# Editing a minibinder against a dodecin domain-containing protein

The starting design was a 94-residue minibinder, modelled against a dodecin domain-containing protein from Actinomycetota. Every structure and binding effect described here was computed, and none was observed experimentally.

Target sequence: MAVIKTIDLVGVSTEGWQDAASKALDEAAKTLRGIQGFDVLEQSAIVEGTEISEFHTHVRIRFRIERS

Starting binder sequence: SEKYEVILSSKNLKISVTVEVVGEDELVVSHKNYKQSELFLLVKIFILYAGGKGPIVKARGNTVYLFVKTPFDPEEFKKLVKENFGIDVEIKKI

Backbone model:
Amino acid sequence: MAVIKTIDLVGVSTEGWQDAASKALDEAAKTLRGIQGFDVLEQSAIVEGTEISEFHTHVRIRFRIERS
Amino acid sequence: SEKYEVILSSKNLKISVTVEVVGEDELVVSHKNYKQSELFLLVKIFILYAGGKGPIVKARGNTVYLFVKTPFDPEEFKKLVKENFGIDVEIKKI
């Protein structure tokens, strides 16, 4: 029986919400195996002056637990 | 709460956004199927209109939401946007 574990990350990007999500996934992939997908839970932005300075994408990453 | 359809137009732009008055000094601006350039423009417009106060910006799916701390006066908004951005504004209560 397979078990799926989840972790939450907030990706941060100056380019956009898709890039923020990609950065979060890239970070997770450094230590996780068996990534099955992710849910986007929230997208928000930090405003400084008159511009968006950061895009934040909160993802919940699903991955399969593997025996080692 | 009061809702307005706000149409912003110029030579290279035509977008329709919803402005909802949800409190005395609280607006929710929403824009469906947004382009990132349109999001940047809306942030600049509403920061100026709100006297420099930055909105809270969130997105869900293909819709962006700006939570803006300011009252809404349609005629004042139209004048400010035209004068500062050269954008014509048409407003209809919905």

The binder's first helix lay across the target, with L39, F40 and V43 gathered around target I52 and its K44 forming a salt bridge to target E51. Its fourth strand paired with a target strand through backbone hydrogen bonds, from binder V57 to target A45 and from binder A59 to target Q43. Binder Y34, L39, V57 and A59 all touched the target's helical W17.

Each candidate was made from the baseline, the best design up to that point, and compared with it. All edits refer to binder positions.

## F40Y

Binder F40, in the first helix, rested against target I52 and F55. Changing it to tyrosine was predicted to improve recognition of the target, and this candidate became the baseline. Y40 kept both contacts, and binder Q36 gained one with target F55. Tyrosine preserves the aromatic ring, and its hydroxyl may suit a partly exposed site, although no new hydrogen bond appeared.

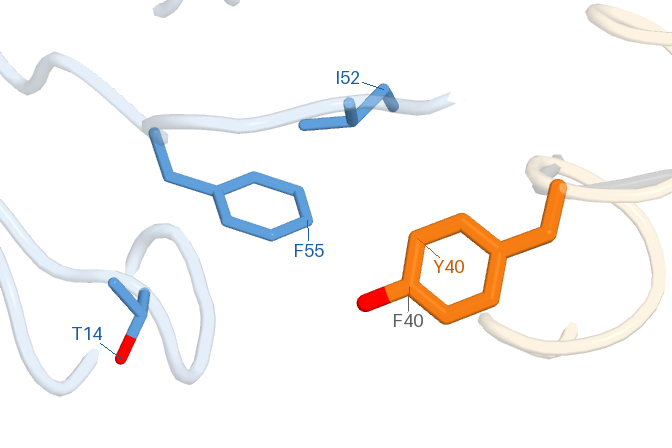
F40Y is shown beside target T14, I52 and F55, with the old side chain gray, the new one orange and target residues blue. In every panel, a dashed line is a polar contact in that particular model; the text follows the consensus of the predictions, so the two can differ.

## Y34H

Binder Y34 reached from a loop to target W17. Predicted affinity with histidine there was severely compromised. The candidate had no reliable bound pose, so its contacts could not be read. The smaller, more polar ring probably covered the tryptophan less well.

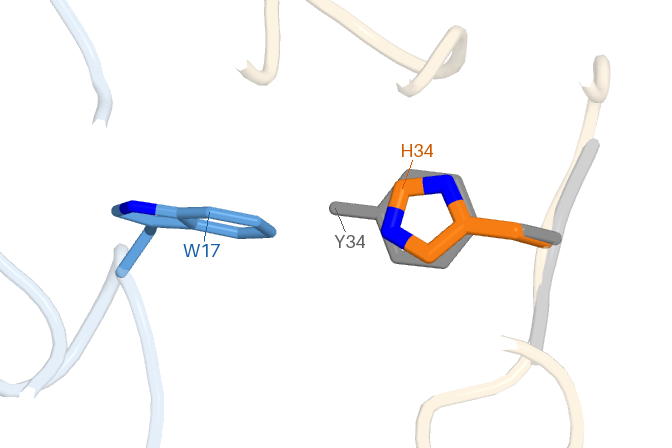
Y34H is overlaid on the baseline pose near target W17.

## L39K

Binder L39, in the first helix, touched both W17 and I52 of the target. With lysine in place, the binder was predicted to fall far short of the baseline. No convincing complex emerged, plausibly because a charge between two hydrophobic side chains loses water without gaining a partner.

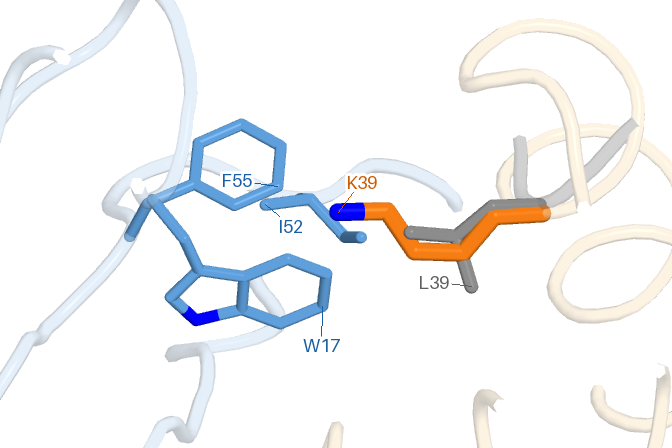
L39K is overlaid on the baseline pose near target W17, I52 and F55.

## L39R

Here arginine replaced the same leucine between target W17 and I52. Recognition was predicted to deteriorate sharply, and the binder's placement became uncertain. Arginine can stack on tryptophan, but this site seemed to need something compact and uncharged.

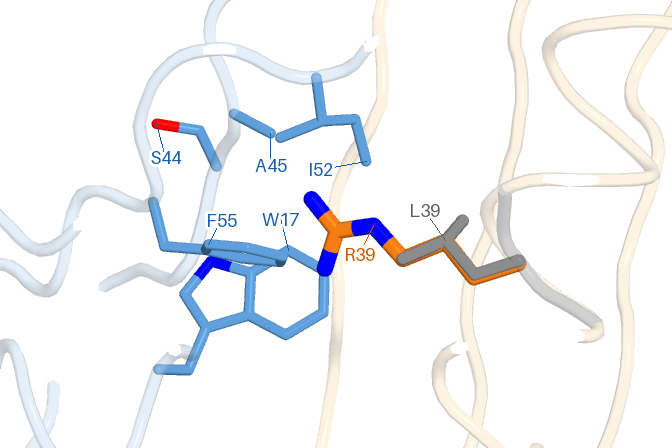
L39R is overlaid on the baseline pose near target W17, S44, A45, I52 and F55.

## V43K

In the baseline, the binder's helical V43 nestled against target V47 and I52. Lysine there brought a large drop in predicted affinity, with no dependable pose. A long, charged side chain was probably hard to fit into the space a valine had filled.

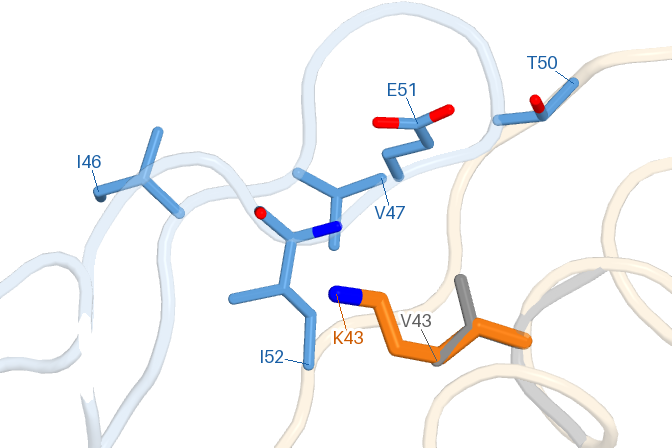
V43K is overlaid on the baseline pose near target I46, V47, T50, E51 and I52.

## Y34I

This edit exchanged the binder tyrosine lying against target W17 for isoleucine. The candidate was expected to bind far less well than the baseline, and it could not be placed with confidence. Hydrophobicity alone was apparently insufficient, since isoleucine lacks tyrosine's reach and flat face.

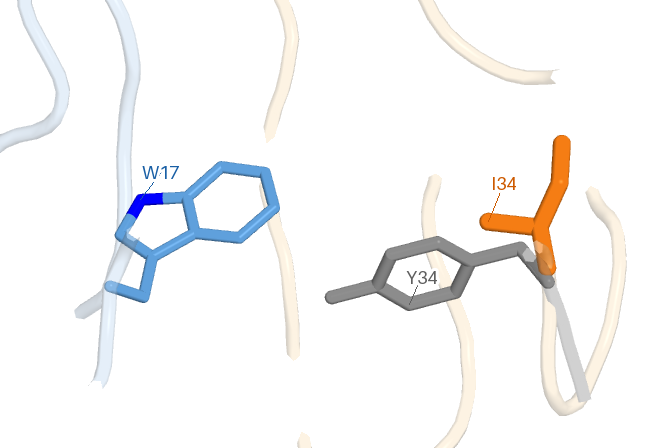
Y34I is overlaid on the baseline pose near target W17.

## Q36H

Binder Q36, in the first helix, hydrogen-bonded to the backbone of target E15 and touched target F55. With histidine, predicted recognition fell steeply and no trustworthy pose remained. Histidine can form hydrogen bonds, but its rigid ring may not have placed a donor where glutamine's flexible amide did.

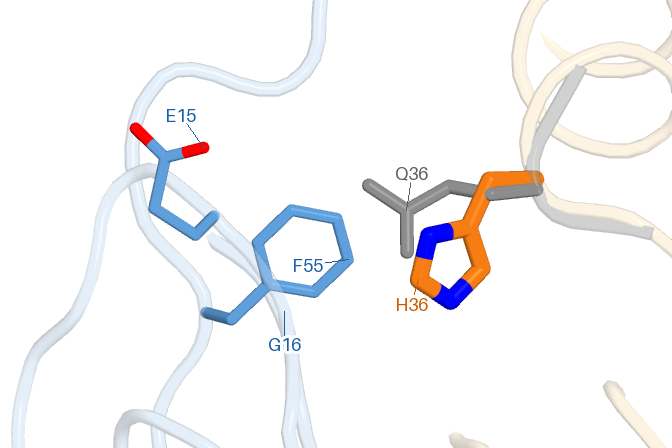
Q36H is overlaid on the baseline pose near target E15, G16 and F55.

## Y34L and A59Q

Both original binder residues touched target W17, and A59, in the fourth strand, also met target Q43 through packing and a backbone hydrogen bond. Computed affinity for the pair of edits was greatly reduced, and the binding geometry was unresolved. Leucine may have covered W17 poorly, or glutamine may have crowded the paired strands, but the effects could not be separated.

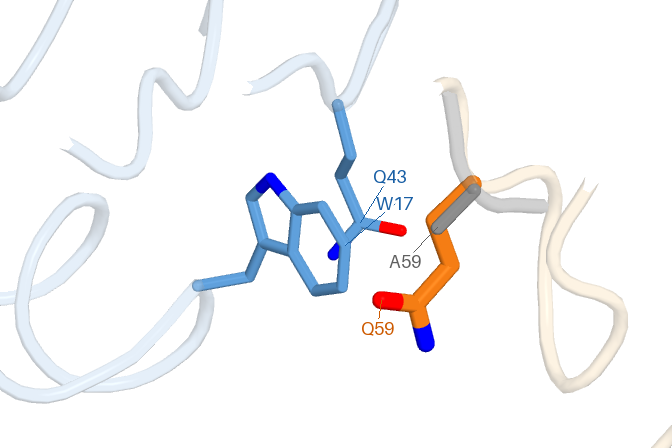
A59Q is overlaid on the baseline pose near target W17 and Q43.

## K58L

Binder K58, in the fourth strand, formed a salt bridge with target E42. With leucine in place, the binder was predicted to underperform the baseline badly, and it lacked a credible pose. Leucine cannot pair with a carboxylate, which suggests that the charge helped hold the strands together.

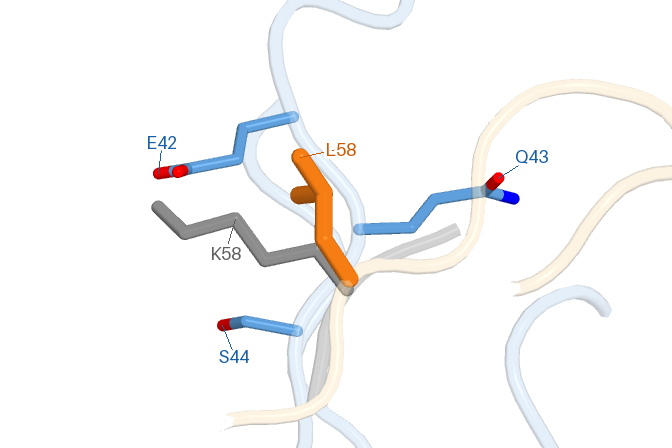
K58L is overlaid on the baseline pose near target E42, Q43 and S44.

## I47V

Binder I47, in the first helix, leaned on T50 in a target loop. Shortening it to valine was predicted to improve recognition greatly, and the edit was carried forward. The T50 contact survived, binder P55 now reached target V47, and binder A59 lost its packing against target Q43. Removing one methyl group may have let the binder settle closer to the loop.

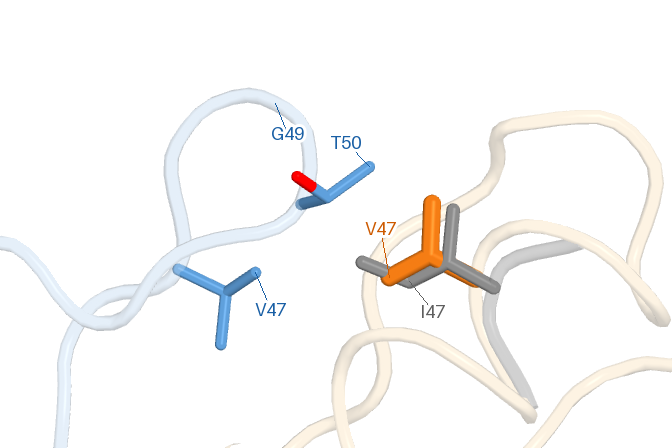
I47V is shown near target V47, G49 and T50.

## F67Y

Binder F67, in the fifth strand, had no persistent contact with the target. Predicted affinity with tyrosine was essentially unaltered, so the baseline kept phenylalanine. Y67 also made no lasting contact, which probably left its hydroxyl little to influence.

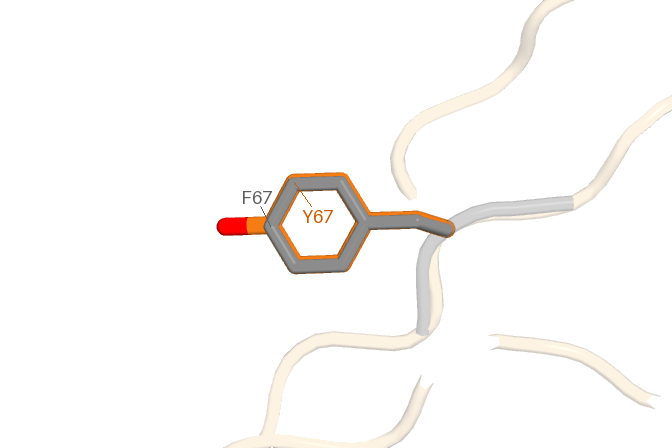
F67Y is shown with no target residue close enough to draw.

## V43I

This edit added a methyl group to the binder valine that met target V47 and I52. The candidate was predicted to bind far more weakly than the baseline. I43 kept both contacts and added target T50, but binder P55 lost its contact with target V47. The extra bulk may have propped the surfaces apart, so gaining a contact need not mean a better fit.

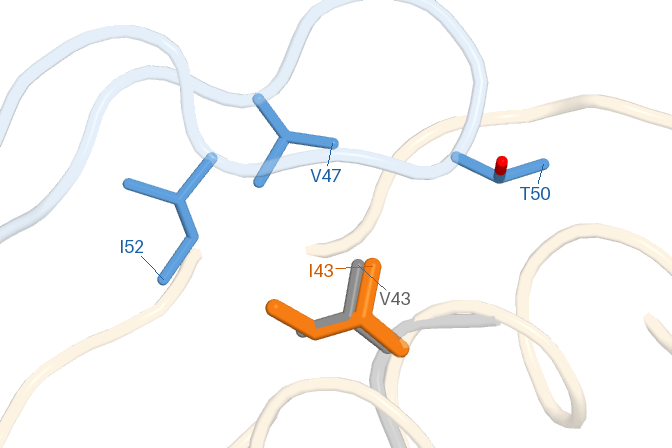
V43I is shown near target V47, T50 and I52.

## K14R and G54E

Binder K14, in the second strand, had no regular target contact, while the binder's loop residue G54 only grazed target V47. Together the edits were predicted to improve recognition, and both entered the baseline. R14 remained uninvolved, whereas E54 lay against target V47 and E48 and hydrogen-bonded to the backbone of target G49. Those contacts make G54E the likelier contributor, but neither edit was tested alone.

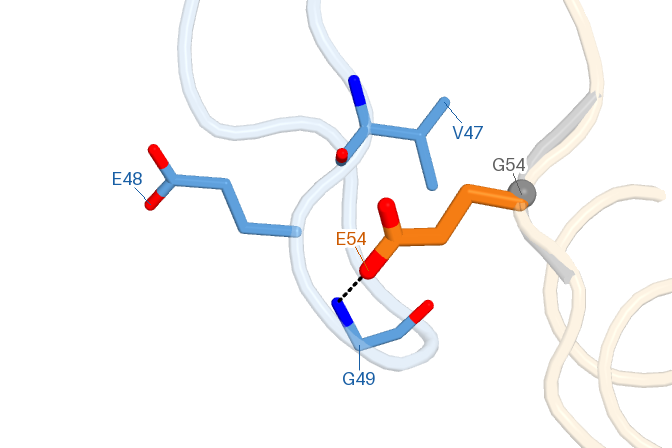
G54E is shown near target V47, E48 and G49.

## P55G and A59T

The binder's loop residue P55 rested on target V47, while its A59 touched target W17 and shared a backbone hydrogen bond with target Q43. Modelled affinity for this combination was heavily compromised, with no well-defined complex. Glycine could have loosened the loop and removed its packing, while branched threonine could have crowded W17. Either or both might have been responsible.

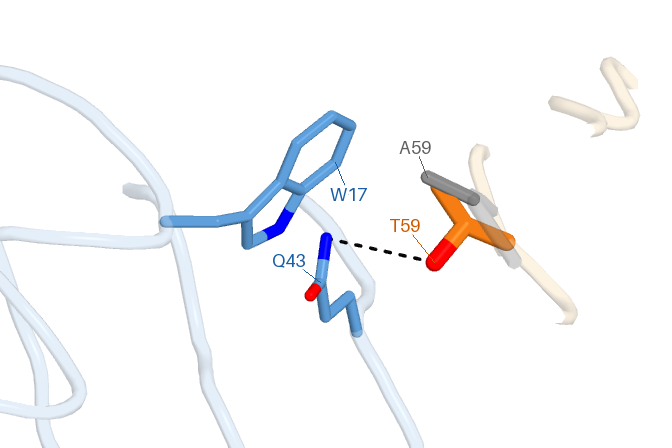
A59T is shown near target W17 and Q43.

## E54Y

Binder E54 contacted target V47 and E48 and the backbone of target G49. With tyrosine in place, the binder was predicted to underperform the baseline. Y54 nevertheless retained those interactions and added packing against G49, so the contacts did not explain the loss.

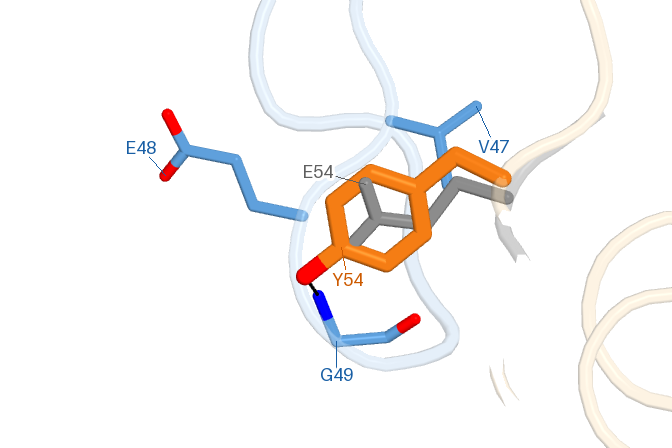
E54Y is shown near target V47, E48 and G49.

## V57T

Binder V57, in the fourth strand, touched target W17 and A45 and shared a backbone hydrogen bond with A45. Threonine there was predicted to impair recognition severely, leaving no reliable pose. The two side chains have nearly the same shape, so the likely cost was a hydroxyl in a nonpolar spot.

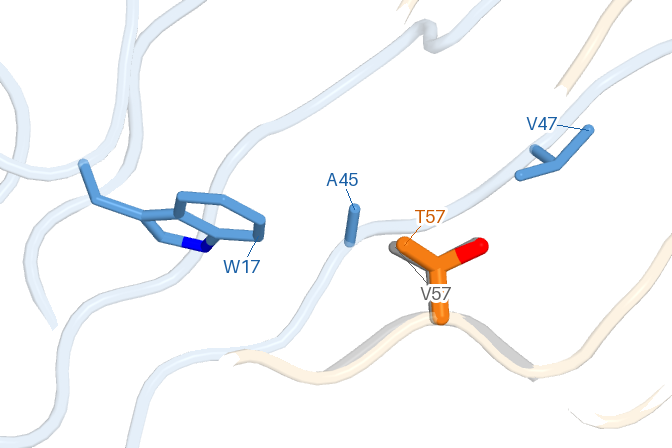
V57T is shown near target W17, A45 and V47.

## Y34R

Arginine now replaced the binder tyrosine beside target W17. Predicted affinity was reduced, and the baseline stood. R34 still lay against W17 and added a hydrogen bond to target Q43. Its length and planar tip may have partly imitated tyrosine, which histidine and isoleucine had apparently been unable to do on an earlier baseline.

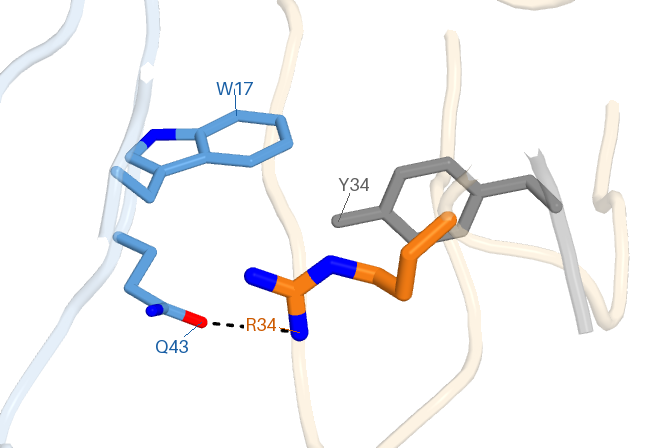
Y34R is shown near target W17 and Q43.

## L39Y and E54I

Binder L39 bridged target W17 and I52, while binder E54 touched target V47 and E48 and hydrogen-bonded to G49. With both edits in place, the binder was predicted to trail the baseline by a wide margin, and its pose was uncertain. Tyrosine may have overfilled the leucine site, or isoleucine may have suited the loop poorly, but neither was isolated.

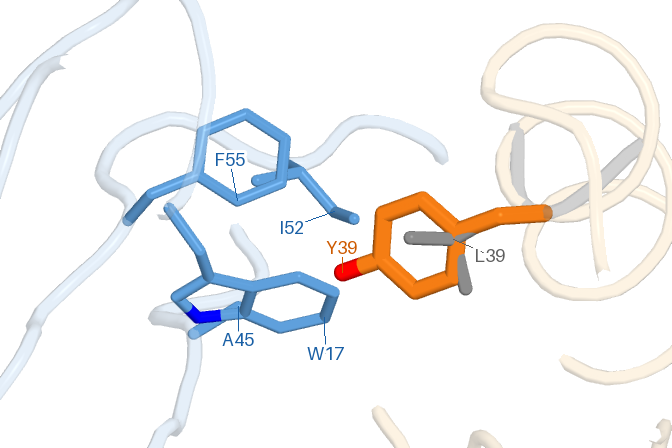
L39Y is overlaid on the baseline pose near target W17, A45, I52 and F55.

## Q36L

This edit put leucine where binder Q36 met target F55 and the backbone of target E15. Recognition was predicted to deteriorate, and glutamine was retained. L36 kept the F55 contact but lost the hydrogen bond. Together with Q36H, this suggested that the position needed a well-placed amide as well as packing.

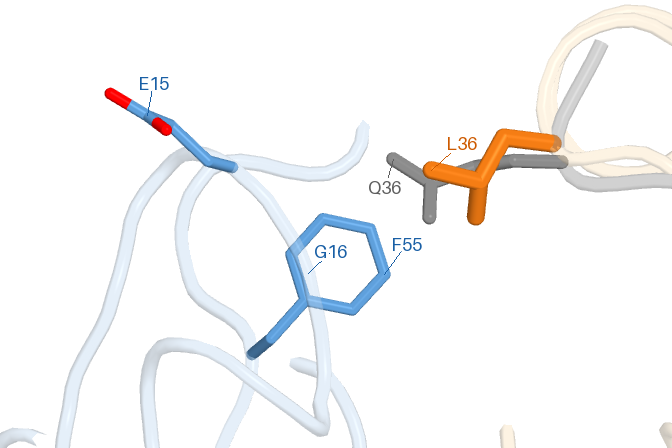
Q36L is shown near target E15, G16 and F55.

## What the predictions favor

The best design carried K14R, F40Y, I47V and G54E. It was predicted to bind far better than the start, with a confidently modelled interface.

Its sequence was: SEKYEVILSSKNLRISVTVEVVGEDELVVSHKNYKQSELYLLVKIFVLYAGGKEPIVKARGNTVYLFVKTPFDPEEFKKLVKENFGIDVEIKKI

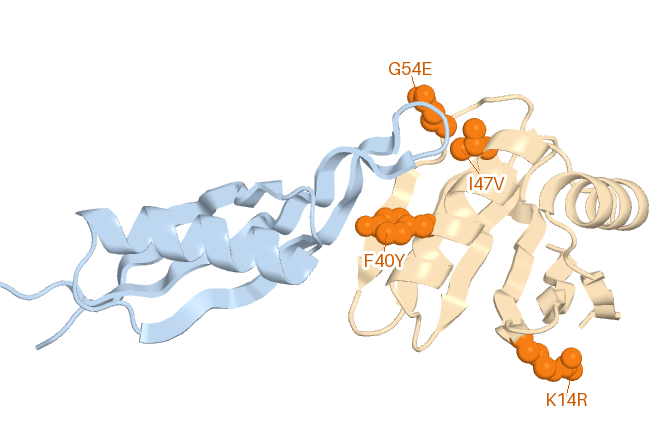
The final complex is shown with the target pale blue, the binder pale orange and the side chains that differ from the start as orange spheres.

The predictions favor a close, largely nonpolar fit around target W17 and I52. On the binder, that means tyrosine at 34, leucine at 39, tyrosine at 40 and valine at 57. Alanine at 59 and proline at 55 are sensible to keep, although they were changed only alongside other edits. Near target V47 and T50, the predictions favor valine over isoleucine at both binder positions 43 and 47.

The favored polar contacts are the backbone pairing with target Q43 and A45, binder Q36 to the backbone of target E15, and binder K58 to target E42. Binder E54 suits the target's V47 to G49 stretch, though its benefit was seen only together with K14R. The salt bridge from binder K44 to target E51 remained in the best design but was never tested.

The predictions argue against charge at binder positions 39 and 43, a hydroxyl at 57, extra bulk at 43 and 47, and giving up the amide at 36 or the positive charge at 58.